The target is antibiotic biosynthesis monooxygenase from the Terrabacteria group.

Target sequence: MYGLHGRIVATPGGGDALVALLLEGADGLADMESCRLYVISRDLKDPDAAWITEVWTDRAAHDASLKDERVREVIRRARPLIASMSDSMELVPVGGKGL

Starting nanobody, numbered sequentially along the chain: QVQLVESGGGLVQAGGSLRLSCAASGNLKRFGIYGWYRQTPGSQRELVATIILISDDSAGNTNYVDSVKGRFTISGDNAKNTVYLQMSSLKPEDTAVYYCNLFELLSFAVAAGDYWGQGTQVTVSS

Modelled complex:
């Protein structure tokens, strides 16, 4: 399995709009069985920050999703709302509840 | 490490044209969002244009701030890891330092890096 984890900080006051776009992107993944987990969380200490955790069956399936035009359009719309990104990790998920 | 080098700035009369270039080098990821930003003294950087580049695909999905639509064109050359900003019908209010940005992605929502160039001055005289 291939895992991703990271933090996104929206432009000041943009947290709600950014989360809405991330959820729209996640809805576009609903028919991708290769996406095993896609969790968007708000940071309790910063209303403009969100955390994302992803689990995919393999890296190739994840990389193919980035070429999807619906995904690219959401990324294009999201970019002006993003002030910074940090704490990015590539991971090898080994198991757990919900997988 | 990724480095961005802007070029093509200078002094131009109003109504004129300039083409900015941003050459990316280093350990590049295959998926990124390039952007041109501009800044005047005492102001925050303003987004001008963005383009999505994928190393084994065509460049696409552009975005422009309203004040430059129809006058500026962003384009990319995947083979050279270079993006361009063609500026036409330049106005004195376009005078600024122009910065290239590369926002590299691991996924739709997880970044690999956020890189900035040193800037290039564009001065439009009336």
């Amino acid at each position: 399995m291939y895992g991703l984890h990271g933090r996104i900080v929206a432009t000041p006051g943009g947290g709600d709009a950014l989360v809405a776009l991330l959820l729209e992107g996640a809805d576009g993944l609903a028919d991708m069985e290769s996406c095993r987990l896609y969790v968007i969380s708000r940071d309790l200490k910063d209303p403009d920050a969100a955390w994302i955790t992803e689990v995919w069956t393999d890296r190739a399936a994840h990389d193919a999703s980035l070429k999807d035009e619906r995904v690219r359009e959401v990324i294009r719309r999201a970019r002006p709302l993003i002030a910074s990104m940090s704490d990015s990790m590539e991971l090898v998920p080994v198991g757990g509840k919900g997988l | 490490q990724v480095q961005l080098v802007e070029s093509g700035g200078g002094l131009v009369q109003a109504g004129g044209s300039l083409r900015l270039s941003c050459a990316a080098s280093g350990n590049l990821k295959r998926f990124g969002i390039y952007g041109w930003y501009r800044q005047t003294p005492g102001s925050q950087r303003e987004l001008v244009a963005t383009i999505i580049l994928i190393s084994d695909d065509s460049a696409g999905n552009t975005n422009y701030v309203d004040s430059v639509k129809g006058r500026f064109t962003i384009s990319g050359d995947n083979a050279k890891n270079t993006v361009y900003l063609q500026m036409s019908s330049l106005k004195p209010e376009d005078t600024a330092v122009y910065y290239c940005n590369l926002f590299e992605l691991l996924s739709f929502a997880v970044a690999a890096g956020d890189y900035w160039g040193q800037g290039t001055q564009v001065t439009v005289s009336s």

Every structure and change in binding described here is a computed prediction rather than a measurement.

The first mutant carries L106N and S107T in the binder's CDR3. In the starting template, L106 touches target L4 and E90 and makes a backbone hydrogen bond to target H62, while S107 rests against that histidine and hydrogen-bonds to target E54. Here is what the pair does to this binder: it lowers predicted affinity. The mutant cannot be placed reliably on the target, so its contacts are unknown and neither mutation can be singled out. The template stays.

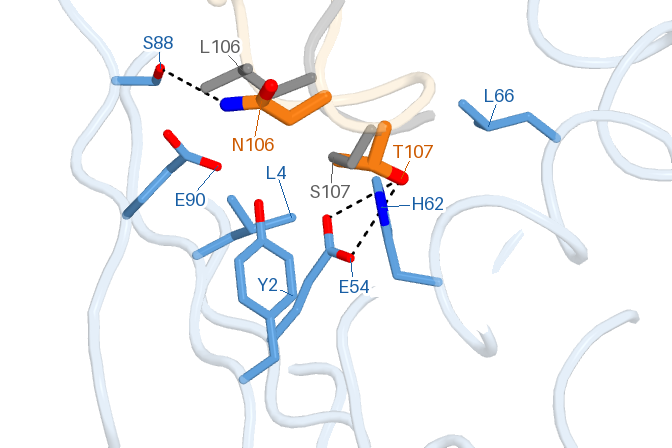
L106N and S107T near target L4, E54, H62 and E90, with old side chains in gray, new ones in orange and target residues in blue. These views use one predicted model apiece and draw its polar contacts as dashes; some don't hold up in repeat predictions, and the text doesn't count them.

I33K changes a CDR1 isoleucine that lies against target I75 and R79. Should this mutation be made, recognition of the target is expected to deteriorate sharply. No dependable model of the complex emerges, but a lysine would plausibly weaken the nonpolar contact and bring a positive charge close to target R79. The template keeps I33.

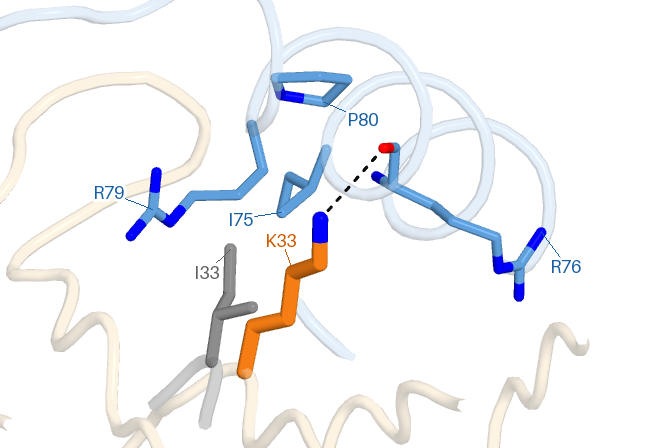
I33K beside target I75, R76, R79 and P80.

F108M replaces a CDR3 ring that sits among target L22, G25, Y38, V71, V74 and I75. This mutant is predicted to be affinity-enhancing, and it becomes the template. Methionine retains all of those contacts except the one with L22. Its flexible chain may fit this largely hydrophobic pocket more easily than a rigid ring does.

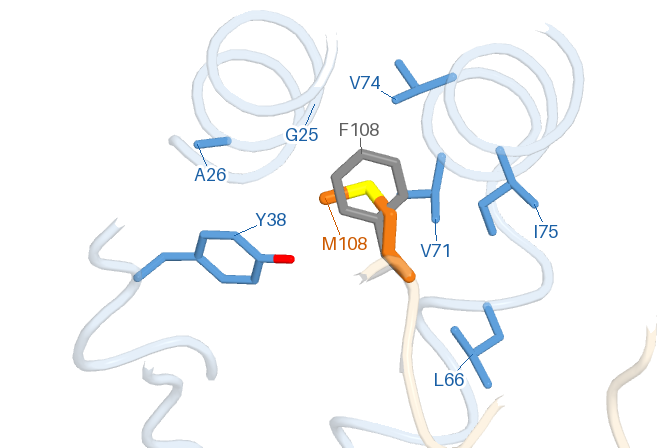
F108M among target G25, Y38, V71, V74 and I75.

F31R and S107Y are made together. Binder F31, in CDR1, touches target L66 and I75, and binder S107 contacts target E54 and H62. The effect on this binder is a steep fall in predicted affinity, and both are discarded. There is no trustworthy bound structure to inspect. A charge on a hydrophobic patch could be responsible, as could a large ring in the space of a serine.

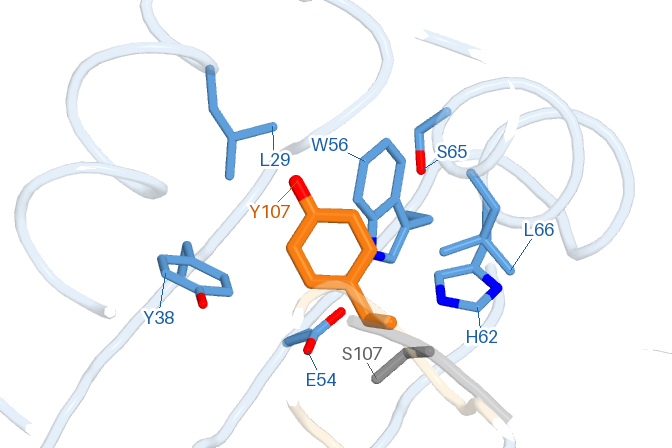
S107Y with target Y38, E54, W56 and H62.

The next mutant combines S55K in CDR2 with F103L in CDR3. S55 has no lasting contact with the target, whereas F103 lies against target R79, I82 and M85. With these mutations, recognition is expected to improve greatly, and both enter the template. K55 also makes no lasting contact, and L103 keeps target R79 and M85 but loses I82. Elsewhere, binder D57 gains a salt bridge to target K67, and binder N61 leaves target R72. The salt bridge may help, but the contacts neither explain so large a gain nor assign it to one mutation.

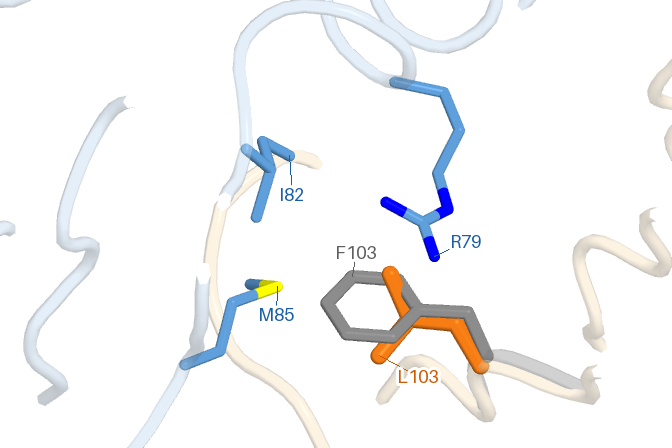
F103L against target R79, I82 and M85.

I33Q puts a neutral amide in place of the CDR1 isoleucine that touches target I75 and R79. The prediction classes this mutant as strongly affinity-lowering, so it is set aside. Q33 reaches only target R79. Binder D57 also loses its salt bridge to target K67, and binder N63 its hydrogen bond to the backbone of target R76. Since glutamine and lysine both fare badly, charge alone is an unlikely explanation, and the position probably needs a hydrophobic side chain.

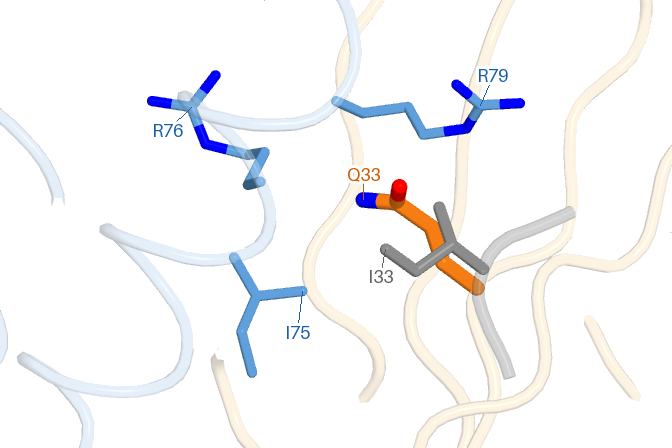
I33Q beside target I75, R76 and R79.

L103W and M108L alter two CDR3 residues. L103 touches target R79 and M85, and M108 touches target G25, Y38, V71, V74 and I75. Together they raise the binder's predicted affinity, and the mutant becomes the template. W103 keeps the leucine's contacts and adds target I82 and S84, while L108 settles against target L22, I75 and A78. Binder R30 gains packing and a hydrogen bond with target Y2, although it nears the like charge of target R59. Binder I52, D57 and N101 lose their respective interactions with target R72, K67 and R79. Broader coverage by the tryptophan or a better fit of the leucine may outweigh these losses, but the two cannot be separated.

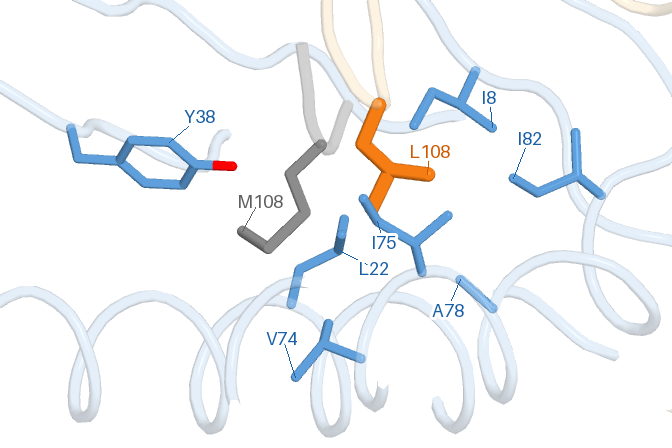
M108L among target L22, Y38, V74, I75 and A78.

S107P replaces the CDR3 serine that hydrogen-bonds to target E54. Should proline be introduced, predicted recognition deteriorates severely, so serine stays. The mutant has no well-defined placement on the target. Proline lacks both a hydroxyl and a backbone NH, and it restricts the backbone, so it probably removes the bond and may distort the loop as well.

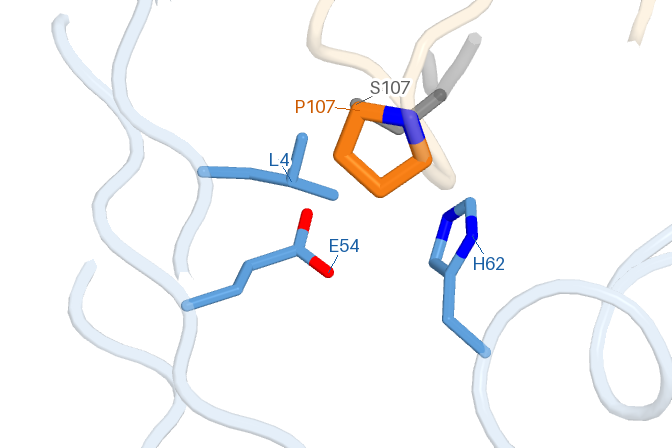
S107P near target L4, E54 and H62.

L105F enlarges a CDR3 residue that rests on target M85. This mutant is computed to be strongly affinity-lowering and is not kept. The ring contacts target L66 and I75 instead of M85. Binder R30 loses its hold on target Y2 and trades the nearby positive charge of target R59 for that of K67. New contacts from binder F31 to target D63 and from binder I52 to target R72 evidently do not compensate. The ring may be unable to occupy the leucine's place and so disturbs its neighbors.

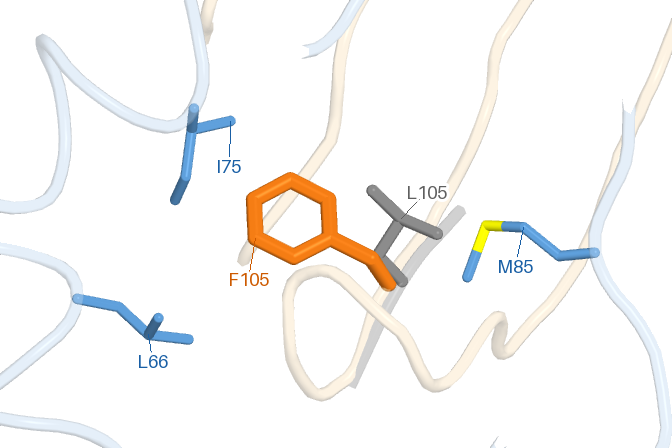
L105F with target L66, I75 and M85.

A111L extends a CDR3 alanine that touches target M85 and forms a backbone hydrogen bond with target S88. Here is what it does: it raises predicted affinity, and L111 joins the template. Both interactions persist. Binder T50 now meets target R79, while binder W103 gives up target S84. A likely reason for the gain is that leucine covers more of the same methionine without disturbing the backbone bond.

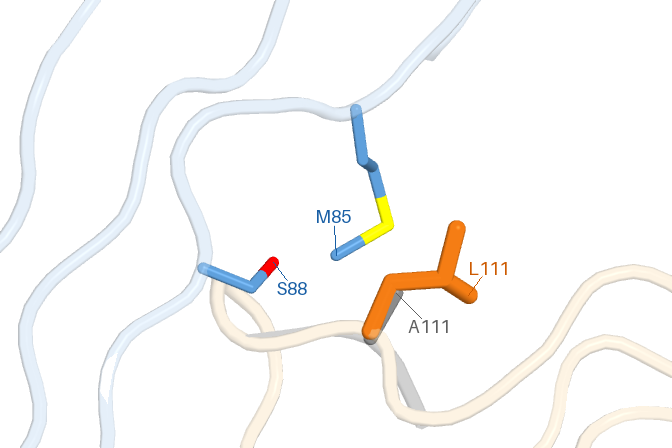
A111L beside target M85 and S88.

S107N exchanges the binder serine bonded to target E54 for a larger polar residue. If this exchange is made, recognition is expected to deteriorate, and the template keeps serine. N107 still hydrogen-bonds to target E54 and also presses against it and target L4. Binder L106 gains contact with target L4, and binder I54 with target K67 and R72. These added contacts do not account for the loss, though the amide may crowd a site better sized for serine.

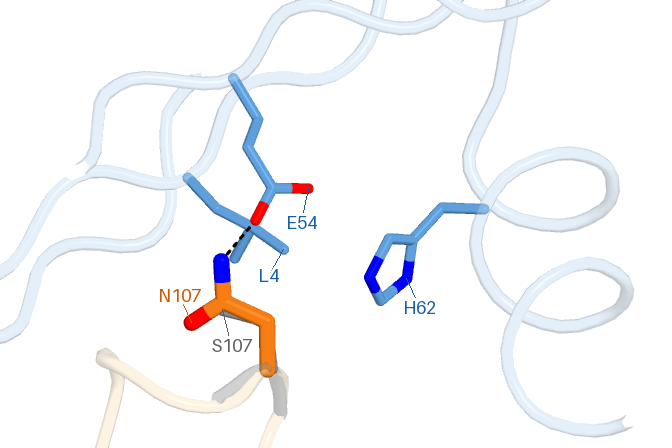
S107N near target L4, E54 and H62.

L111Y puts an aromatic ring where the binder's leucine touches target M85 and bonds through its backbone to target S88. The mutant is predicted to be strongly affinity-lowering and is dropped. Y111 keeps both interactions, and binder I54 and L108 gain contacts with target R72 and L22, respectively, so the contacts offer no clear cause. Perhaps tyrosine is too bulky or too polar here.

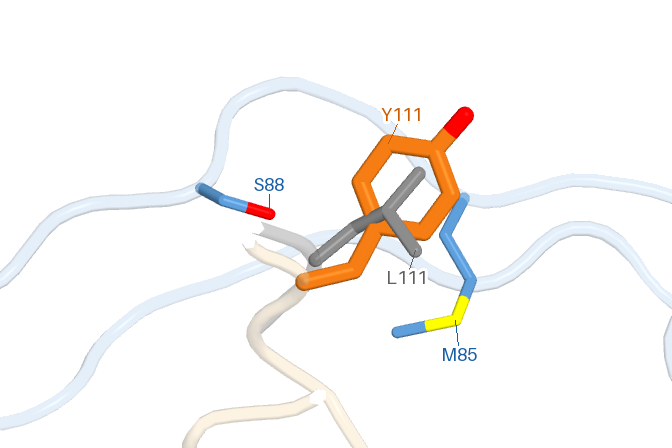
L111Y beside target M85 and S88.

I52L and I54V are both in CDR2, where I52 touches target I75 and R76 and I54 touches target L66. The pair leaves this binder's predicted affinity about unchanged, and the template is retained. Binder L52 contacts target R72 and I75, and binder V54 contacts target R72. The loop seems to exchange one set of contacts for another of similar worth.

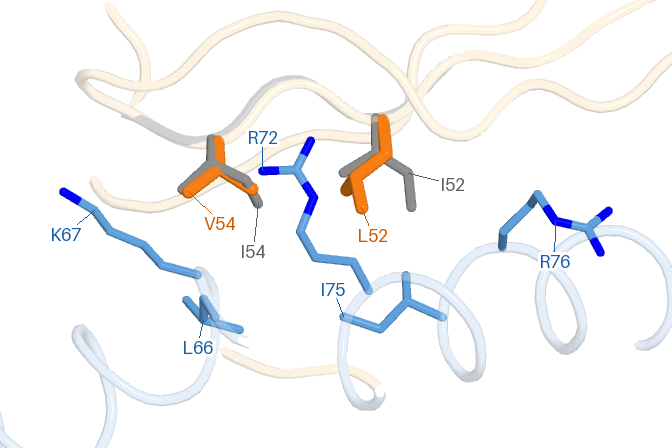
Binder I52L and I54V with target L66, R72, I75 and R76.

L105F is now paired with L111I. Both binder leucines rest on target M85, and L111 also makes the backbone bond to target S88. Should both be replaced, recognition is predicted to deteriorate greatly, so neither mutation is adopted. I111 preserves the leucine's interactions, but F105 again leaves target M85 for L66 and I75, and binder R30 again loses target Y2. The resemblance to L105F alone suggests that the ring is the main cause, leaving the effect of L111I unknown.

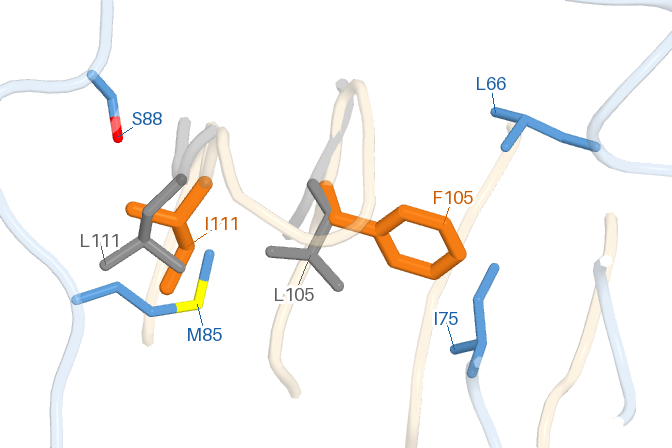
L105F and L111I with target L66, I75, M85 and S88.

L108F restores the original CDR3 residue where leucine now touches target I75 and A78. The prediction marks this mutant as affinity-lowering, and leucine stays. F108 keeps both contacts and adds target L22 and V74. As with F108M, the nonaromatic side chain does better despite touching less, which suggests that fit in this pocket matters more than reach.

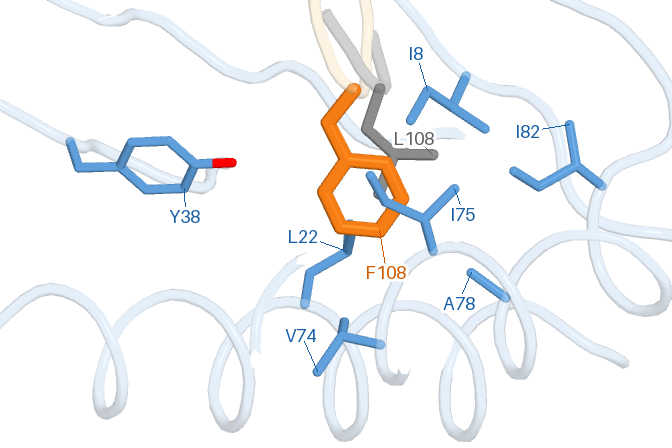
L108F among target L22, V74, I75 and A78.

S107D and L108T change adjacent CDR3 residues, the serine bonded to target E54 and the leucine against target I75 and A78. Their effect is to lower predicted affinity sharply, and both are rejected. D107 touches target L4 and hydrogen-bonds to target H62, but it places a negative charge beside target E54. T108 retains only target I75, and binder V110 loses target H5. Charge repulsion and an underfilled pocket are both plausible causes.

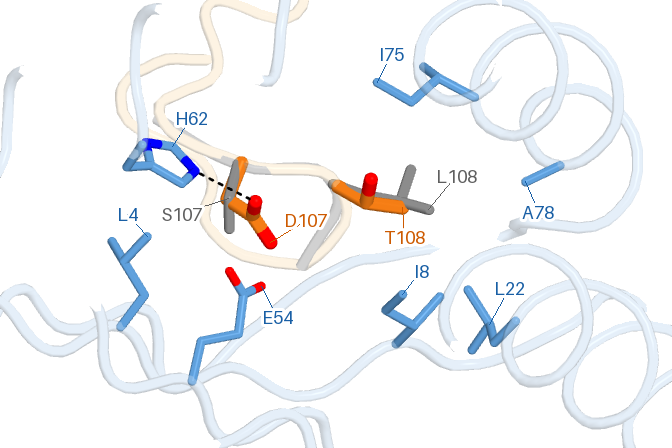
S107D and L108T with target L4, E54, H62, I75 and A78.

The best design overall carries S55K, F103W, F108L and A111L. It is predicted to bind far better than the starting nanobody, and its interface is modelled with confidence.

Final sequence: QVQLVESGGGLVQAGGSLRLSCAASGNLKRFGIYGWYRQTPGSQRELVATIILIKDDSAGNTNYVDSVKGRFTISGDNAKNTVYLQMSSLKPEDTAVYYCNLWELLSLAVLAGDYWGQGTQVTVSS

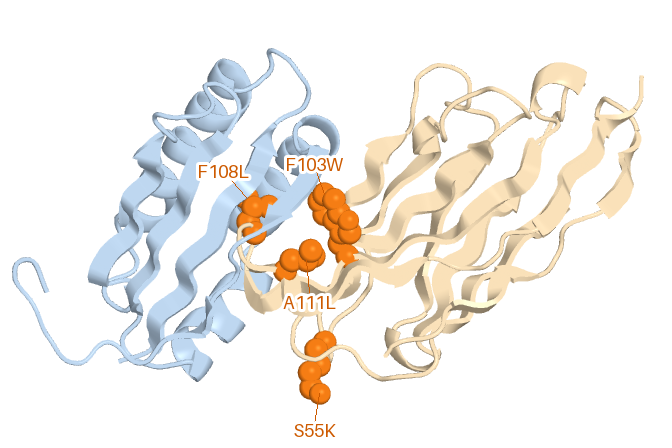
The final complex, with the target in pale blue, the binder in pale orange and side chains that differ from the start as orange spheres.

The predictions favor a binder whose CDR3 presents hydrophobic side chains of the right shape. Leucine or methionine at 108 suits the pocket beside target I75 better than phenylalanine does. Leucines at 105 and 111 suit target M85, with the backbone of 111 bonded to target S88. Aromatic rings are disfavored at all three positions. Tryptophan is accommodated at 103, across target R79, I82 and M85, although its own contribution, like that of binder K55, is never isolated.

At binder position 107, the predictions favor a small, neutral serine bonded to target E54, and argue against added bulk, proline or negative charge. In CDR1 they favor isoleucine over polar or positive residues at 33, near target R79, and less certainly phenylalanine at 31, against target L66 and I75. Binder R30, Y37, D57, N61 and N63 supply surrounding polar interactions in the model but are untested by mutation, while CDR2 positions 52 and 54 appear to tolerate modest exchanges among aliphatic side chains.